The target is a nucleotidyl transferase domain-containing protein from Bacteroidota.

Target sequence: MILAAGRGLRMMPLTTNTSKAMIQFNNAMLIGNSLKQLKKLDFESISITVGYKGAELAEYAIKEGVHNVFNTNEKGNSWWLYNTLLQQLDEPLLVLTCDNIVEIDLEWISEQYAKLNSPTCMLIPVKPIKGIEGDFIQTENNQITTLSRTEETPIYGSGIQVLNPKKINDSTEKAENFYDVWQQLMKQNLLFASEAYTKTWFSINTEQQLHTAEKLYT

Starting nanobody, numbered sequentially rather than by an antibody scheme: QVQLQESGGGLVQPGGSLRLSCAASGFTFSIYDMYWVRQAPEKGLEWVSTIKKDSITTYYKDSVKGRFTVSRDNAKNTLYLQMNSLKPEDAAQYYCAREFTPTYDDYYRGQGTQVTVSS

Structure prediction before any mutation:
Amino acid sequence: MILAAGRGLRMMPLTTNTSKAMIQFNNAMLIGNSLKQLKKLDFESISITVGYKGAELAEYAIKEGVHNVFNTNEKGNSWWLYNTLLQQLDEPLLVLTCDNIVEIDLEWISEQYAKLNSPTCMLIPVKPIKGIEGDFIQTENNQITTLSRTEETPIYGSGIQVLNPKKINDSTEKAENFYDVWQQLMKQNLLFASEAYTKTWFSINTEQQLHTAEKLYT
Amino acid sequence: QVQLQESGGGLVQPGGSLRLSCAASGFTFSIYDMYWVRQAPEKGLEWVSTIKKDSITTYYKDSVKGRFTVSRDNAKNTLYLQMNSLKPEDAAQYYCAREFTPTYDDYYRGQGTQVTVSS
């Protein structure tokens, strides 16, 4: 699942008339790099959420080989877990955002997930990057005990996670955003972290971060 | 826990003024950038204005620039939107917004306050 329904308020005014996923990055759409990598991997299906300008993004995504498009316009980023056919899916689902420049290592991610005995939800942390905000992670035996924007630790959330939608539905009350889902899972010791991801990762949420990424990843 | 409560909407004539307020609670208001967004019936969500946590750096949608002024009072945990020279196209439900997490591009918003502009 690629989360691409975000309005891109942090990039305004650049996103006034376009979805963030469709913003120009290195002569392509921002989402295009993630879709290109995912097409080379052996996924059973590739799904995307869309919001603002969702019809334009859906047309592009289908043309690029996306199997499913979920319209989550004006819904929170976790709404689809509880309100679509995915709520009954009893299989691991890799969740990404369109905001990330990431080198996807599916073999490593799968090994980490199996090592933790296929938990309900596993966040994939990264080392903090200067100028990129995140939710700092504290763990105890790979169980996440704290998510904090301000209490700094050596790792924070990347926007990459592996989760089981059915297990989440069985253990949580409906929530519109992942922060509230994760809080419920932490209270039950059902939220885990992998080891820190060592492959390329960068987050594009502002116009300045877009320019920085274009300089670093040309 | 994050709560945003908009107020100050109402019915005004074209050329009139309104001041919207957003009371924030359940988080440290002073460390977040804040946004005004609006939605007309059966329309998409439209960005109106941004104010950075410094209380100085502001951005506006072109169609409201020079007419609308965003401000904040970090001591009172309150966001404001002064709307002058209102036009019929400004009629909408107005929401204040704050990001959920830095990790995902999505936002808390309140219930909104209705602005109606009619002659």

All structures and outcomes here are computed predictions, plausible but untested by experiment.

The first mutant is Phe100Tyr+Pro102Leu, in the nanobody's CDR3. Phe100 lies against the target's Asn77 and Asn177, while Pro102 rests on target Glu133, Gly134 and Arg149 and makes a backbone hydrogen bond to Arg10. The pair comes out ahead of the start in the prediction and becomes the running best. Tyr100 now hydrogen-bonds to Asn177, and both Leu102 and its neighbor Thr103 gain backbone hydrogen bonds to target Asp135. Replacing proline frees a backbone NH and relaxes the loop, which may permit this pairing, although the two edits are not tested separately.

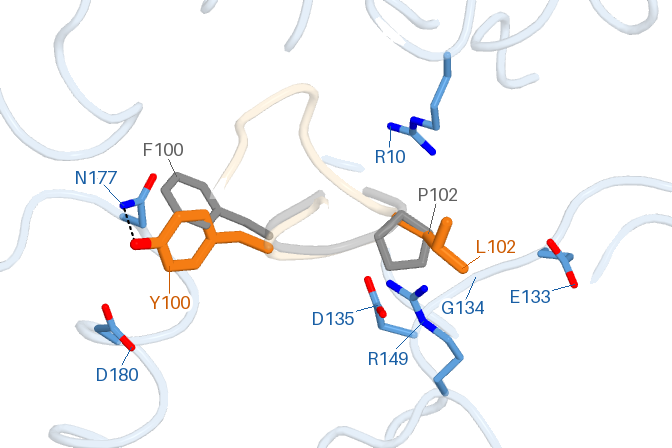
Phe100Tyr+Pro102Leu, with old side chains in gray, new ones in orange, and target residues including Arg10, Asp135 and Asn177 in blue. In every panel, a dashed line is a polar contact in that particular model; some don't hold up in repeat predictions, and the text doesn't count them.

Asp105Lys changes a CDR3 residue that sits against target Gly6 and hydrogen-bonds to the backbone of Arg7 and Gly8. The mutant is a far poorer predicted binder than the running best. It cannot be placed reliably on the target, so there are no new contacts to read. A carboxylate is well suited to the backbone NH groups of a glycine-rich loop, and the longer, positive lysine probably cannot use that site.

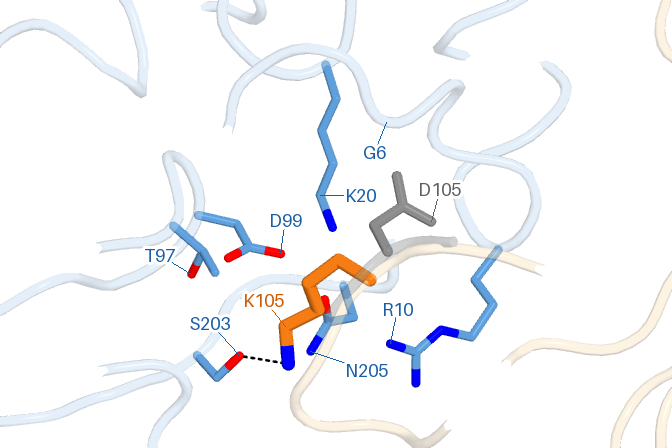
Asp105Lys among target residues including Gly6, Arg10 and Lys20.

In Thr101Arg+Asp105Tyr+Asp106Gln, the same aspartate changes along with Thr101, which touches target Tyr179, and Asp106, which contacts target Asn77 and bonds to its backbone. This mutant comes out far behind in the prediction, with no dependable binding geometry. Losing Asp105 is a reasonable suspect given the lysine result, but all three side chains grow, and any of them could contribute.

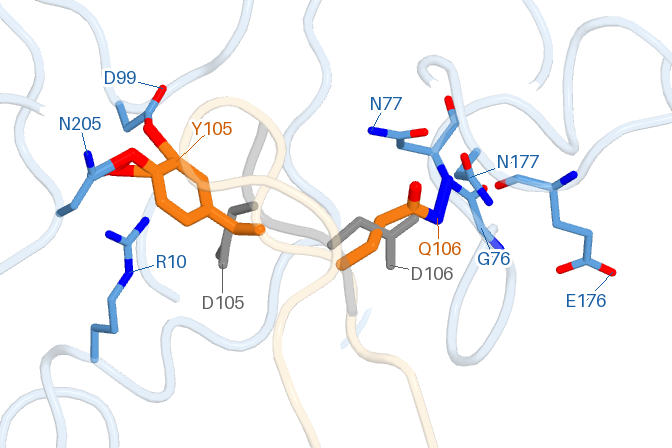
Asp105Tyr+Asp106Gln near target Arg10, Gly76, Asn77 and Asn205.

Tyr32Gln+Leu102Trp alters two residues that touch target Arg149: Tyr32 in CDR1, and Leu102, which also covers target Glu133 and Gly134. The result is a poorer predicted binder. Gln32 hydrogen-bonds to Arg149 and Trp102 keeps the leucine's partners, but the binder's Ile31 and Glu99 no longer pack against that arginine, and the binder's Arg98 is now close to it. The edits may disturb the fit around Arg149 and bring like charges together.

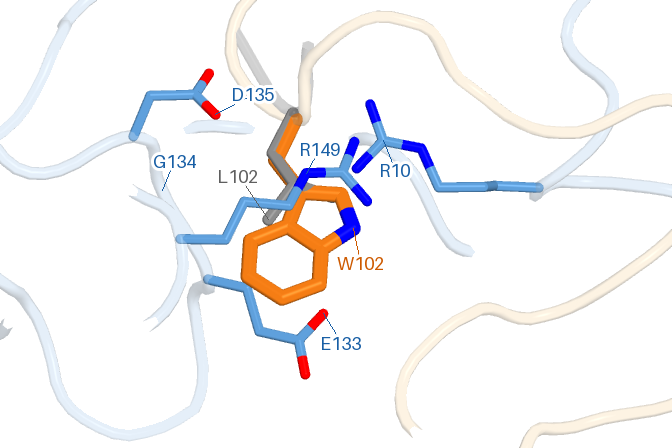
Leu102Trp beside target Glu133, Gly134, Asp135 and Arg149.

Next is Glu99Asp+Tyr104Ala, both in CDR3. Glu99 forms a salt bridge with target Arg149. Tyr104 occupies a pocket lined by target Leu3, Asn77, Thr97, Gly159, Phe178 and Trp182, hydrogen-bonding to Gln161 and the Gly159 backbone. In the prediction this mutant falls far behind, and no trustworthy complex emerges. Alanine would leave the pocket largely empty, which seems the likeliest cause, though the shorter acid at 99 may also reach its partner less easily.

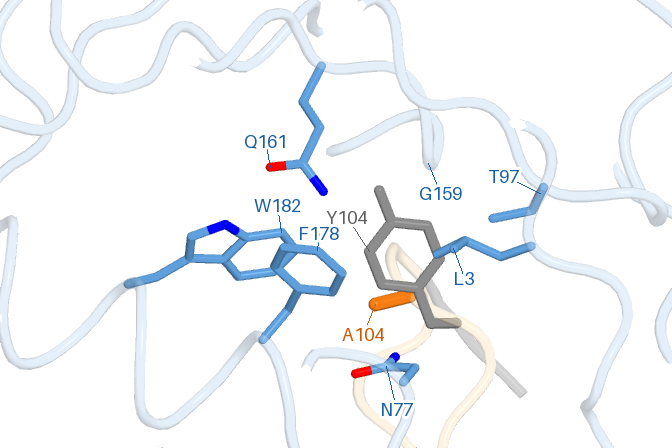
Tyr104Ala with target residues including Leu3, Thr97, Phe178 and Trp182.

Tyr100Val+Leu102Arg+Tyr104Ile replaces the tyrosine bonded to target Asn177, the leucine lying over target Glu133 and Arg149, and the pocket tyrosine. It comes out about level with the running best in the prediction and is not carried forward. Val100 touches target Asn177 and Tyr179, and Ile104 retains most of the pocket's nonpolar contacts without the tyrosine's hydrogen bonds. Arg102 forms a salt bridge with Glu133 but sits near the target's positive Arg10 and Arg149. Gains and losses may cancel, and in this combination at least, the pocket accepts an aliphatic side chain.

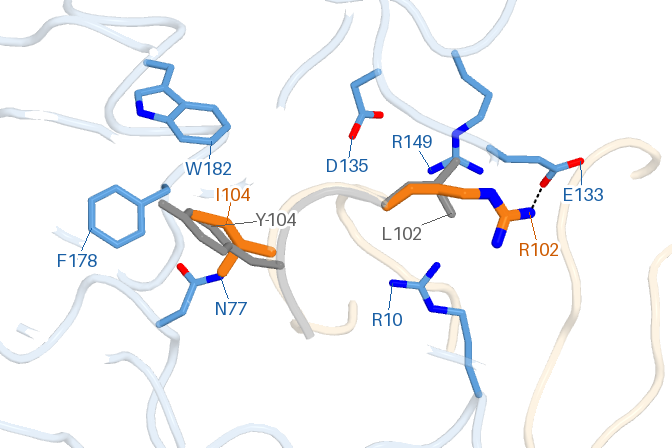
Leu102Arg+Tyr104Ile with target Arg10, Glu133, Arg149, Phe178 and Trp182.

Ile31Met edits a CDR1 residue that leans on target Arg149. This is a poorer predicted binder than the running best. The methionine contacts target Thr150 instead, while the binder's Tyr100 moves its hydrogen bond from target Asn177 to Asp180. Perhaps the branched isoleucine supports Arg149 better than a flexible, unbranched chain does.

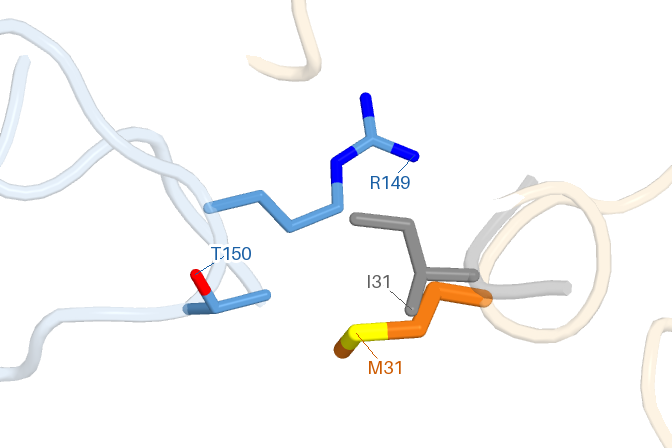
Ile31Met next to target Arg149 and Thr150.

Asp106Gly removes the side chain that lies against target Asn77 and bonds to its backbone. Predicted binding is essentially unchanged, and the running best keeps its aspartate. Glycine only grazes Asn77, but the binder's Tyr100 now reaches target Gly76 and Asn77, and its Thr103 meets target Trp182. Those contacts may make up for the missing side chain.

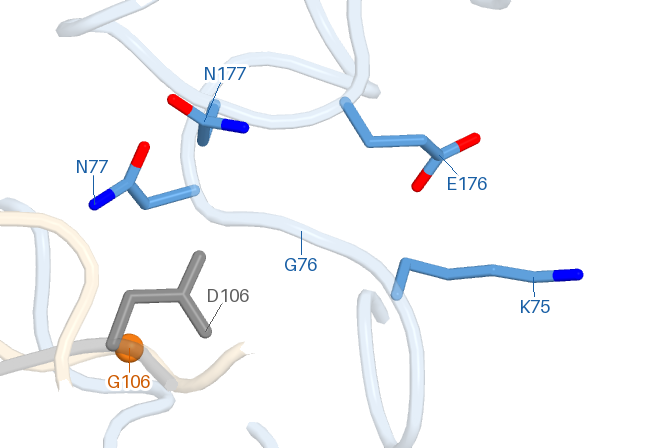
Asp106Gly near target Gly76, Asn77 and Asn177.

Tyr100Phe+Asp106Ser changes the residues that hydrogen-bond to target Asn177 and the Asn77 backbone, respectively. The mutant comes out far behind in the prediction, and its position on the target is uncertain. That is hard to explain from contacts, since Phe100 is present in the start and glycine is tolerated at 106. Weakening both neighboring attachments at once might cost more than weakening either.

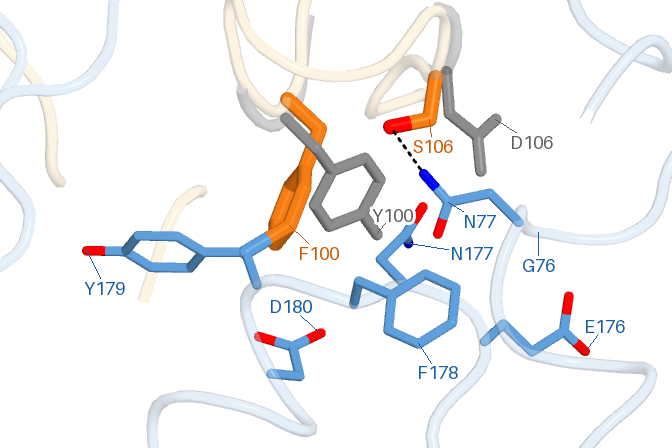
Tyr100Phe+Asp106Ser with target Asn77, Asn177, Tyr179 and Asp180.

With Ile31Thr+Leu102Arg, two nonpolar residues that touch target Arg149 become polar. The outcome is a far poorer predicted binder, for which no convincing complex is modelled. Less packing around Arg149, together with a positive charge beside it, could be responsible. Arg102 is tolerated alongside Val100 and Ile104, however, so the arginine alone cannot be blamed.

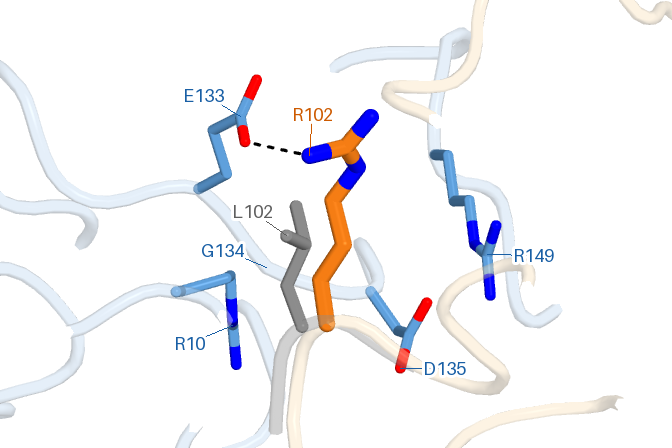
Leu102Arg among target Arg10, Glu133, Asp135 and Arg149.

Glu99Tyr replaces the acid that packs against target Arg149 and pairs with its charge. It comes out behind in the prediction. Tyr99 lies on target Leu9 and Arg10 and bonds to the Leu9 backbone, while the binder's Tyr107 loses its hydrogen bonds to the backbone of both. Binder Thr103 also gives up its backbone bond to target Asp135. The large ring appears to win its contacts at its neighbors' expense.

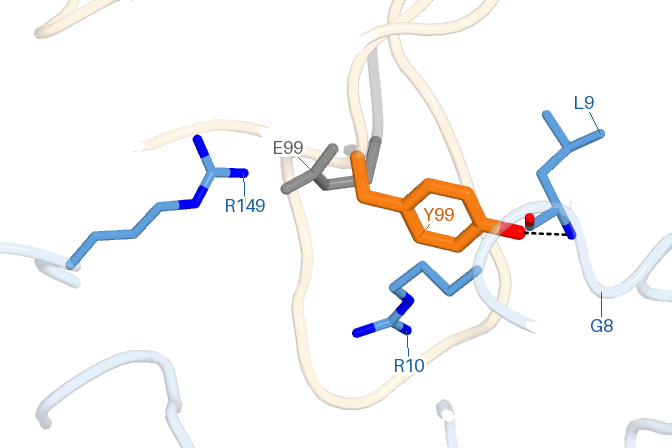
Glu99Tyr with target Gly8, Leu9, Arg10 and Arg149.

Tyr104Thr edits only the pocket residue, whose ring meets target Leu3, Phe178 and Trp182 and whose hydroxyl bonds to Gln161 and the Gly159 backbone. The prediction puts it far behind, without a reliable docking position. Threonine is probably too small and polar for a cavity that tyrosine, and to a degree isoleucine, can fill.

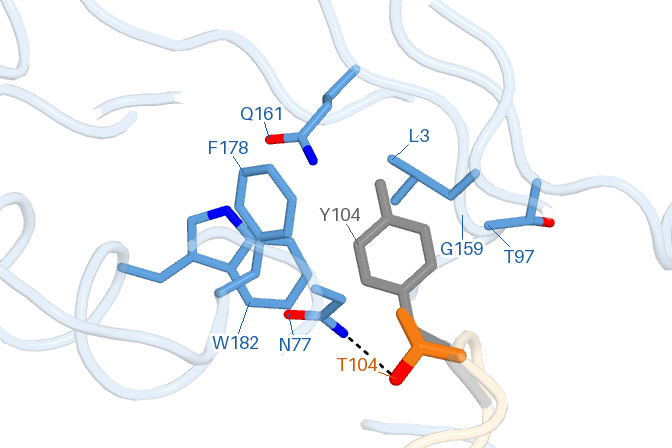
Tyr104Thr with target Leu3, Gly159, Gln161, Phe178 and Trp182.

Glu99Thr returns to the salt-bridge partner of target Arg149. This mutant is a better predicted binder and becomes the running best. Thr99 hydrogen-bonds to Arg149 and touches target Arg10, and binder Tyr104 regains a backbone bond to Arg10, although binder Tyr100 and Asp106 lose their bonds to target Asn177 and the Asn77 backbone. The salt bridge appears dispensable. Compact, neutral threonine probably fits between the two arginines better than glutamate or tyrosine.

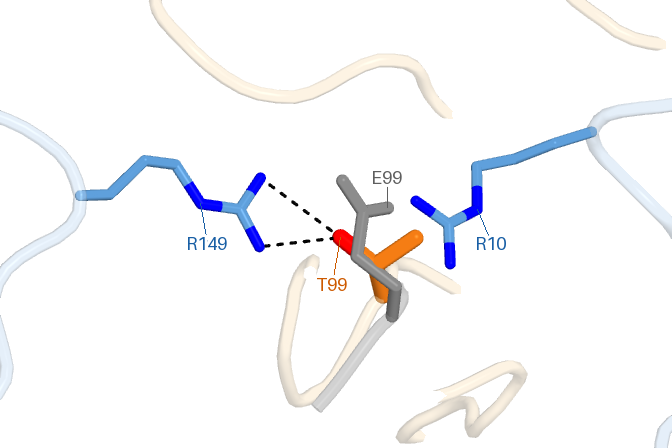
Glu99Thr with target Arg10 and Arg149.

Tyr32Ser+Tyr35Phe+Tyr100Ile exchanges three tyrosines. In CDR1, Tyr32 touches target Arg149 and Tyr35 touches target Leu9. Tyr100, in this background, rests on target Asn177 and Tyr179 and bonds to Asp180. The trio comes out ahead in the prediction and is adopted as the running best. Ser32 scarcely reaches Arg149, which binder Arg98 now contacts. Phe35 adds a contact with target Arg10, Ile100 stays against Asn177 and Tyr179, and binder Asp106 recovers its bond to the target's Asn77 backbone. Better nonpolar fit may outweigh the hydrogen bonds lost, including one from framework Gln39 to target Glu74, but no single edit can take the credit.

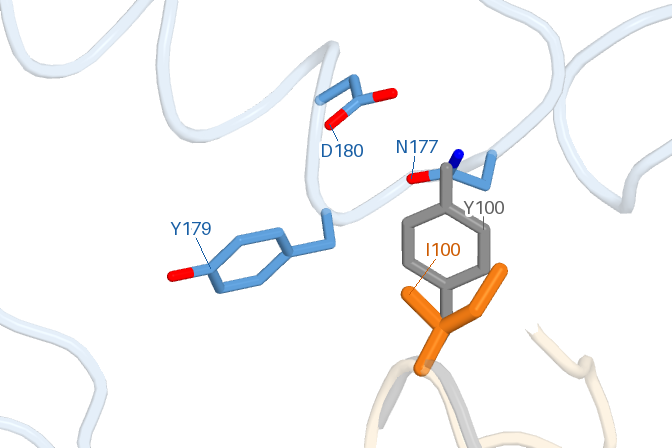
Tyr100Ile with target Asn177, Tyr179 and Asp180.

Ile100Val+Leu102Pro+Tyr104Phe changes the isoleucine on target Asn177 and Tyr179, the leucine whose backbone bonds to target Arg10 and Asp135, and the pocket tyrosine. It is a poorer predicted binder than the running best. Val100 no longer reaches Tyr179, and both Pro102 and binder Thr103 lose their bonds to Asp135. Phe104 keeps the pocket packing but has no hydroxyl for target Gly159 and Gln161. The missing hydrogen bonds are a likely cause, though the three effects cannot be separated.

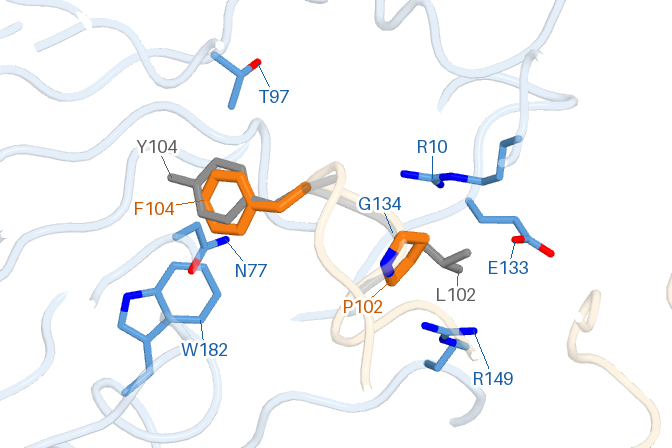
Leu102Pro+Tyr104Phe with target Arg10, Thr97, Glu133, Arg149 and Trp182.

The best design overall carries Tyr32Ser+Tyr35Phe+Glu99Thr+Phe100Ile+Pro102Leu and is a far better predicted binder than the start, with a moderately confident modelled interface.

Final sequence: QVQLQESGGGLVQPGGSLRLSCAASGFTFSISDMFWVRQAPEKGLEWVSTIKKDSITTYYKDSVKGRFTVSRDNAKNTLYLQMNSLKPEDAAQYYCARTITLTYDDYYRGQGTQVTVSS

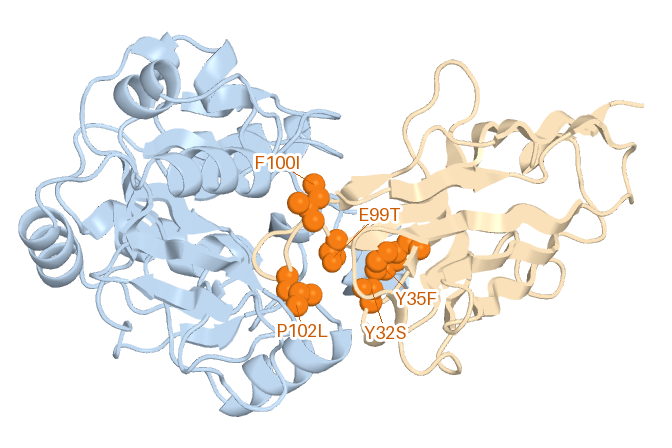
The whole final complex, with the target in pale blue, the binder in pale orange, and side chains that differ from the start as orange spheres.

Against this target, the predictions favor an interface carried mainly by CDR3. Binder position 104 needs a large, mostly nonpolar side chain, preferably tyrosine, which fills the pocket by target Phe178 and Trp182 and hydrogen-bonds within it. Aspartate at 105 suits the target backbone from Gly6 to Gly8, and leucine at 102 offers both packing and a backbone NH for target Asp135. Threonine is favored at 99, between target Arg10 and Arg149. Isoleucine serves well at 100 and at 31, while aspartate at 106 can give way to glycine. Binder Phe35, Val37, Trp47 and Tyr107 supply a hydrophobic surface for target Leu9.

The predictions argue against small residues at 104, lysine at 105, tyrosine at 99 and methionine at 31. Less certainly, because they come with other edits, proline or tryptophan at 102 and tyrosine at 105 are also worth avoiding, as is changing the hydrogen-bonding groups at 100 and 106 together.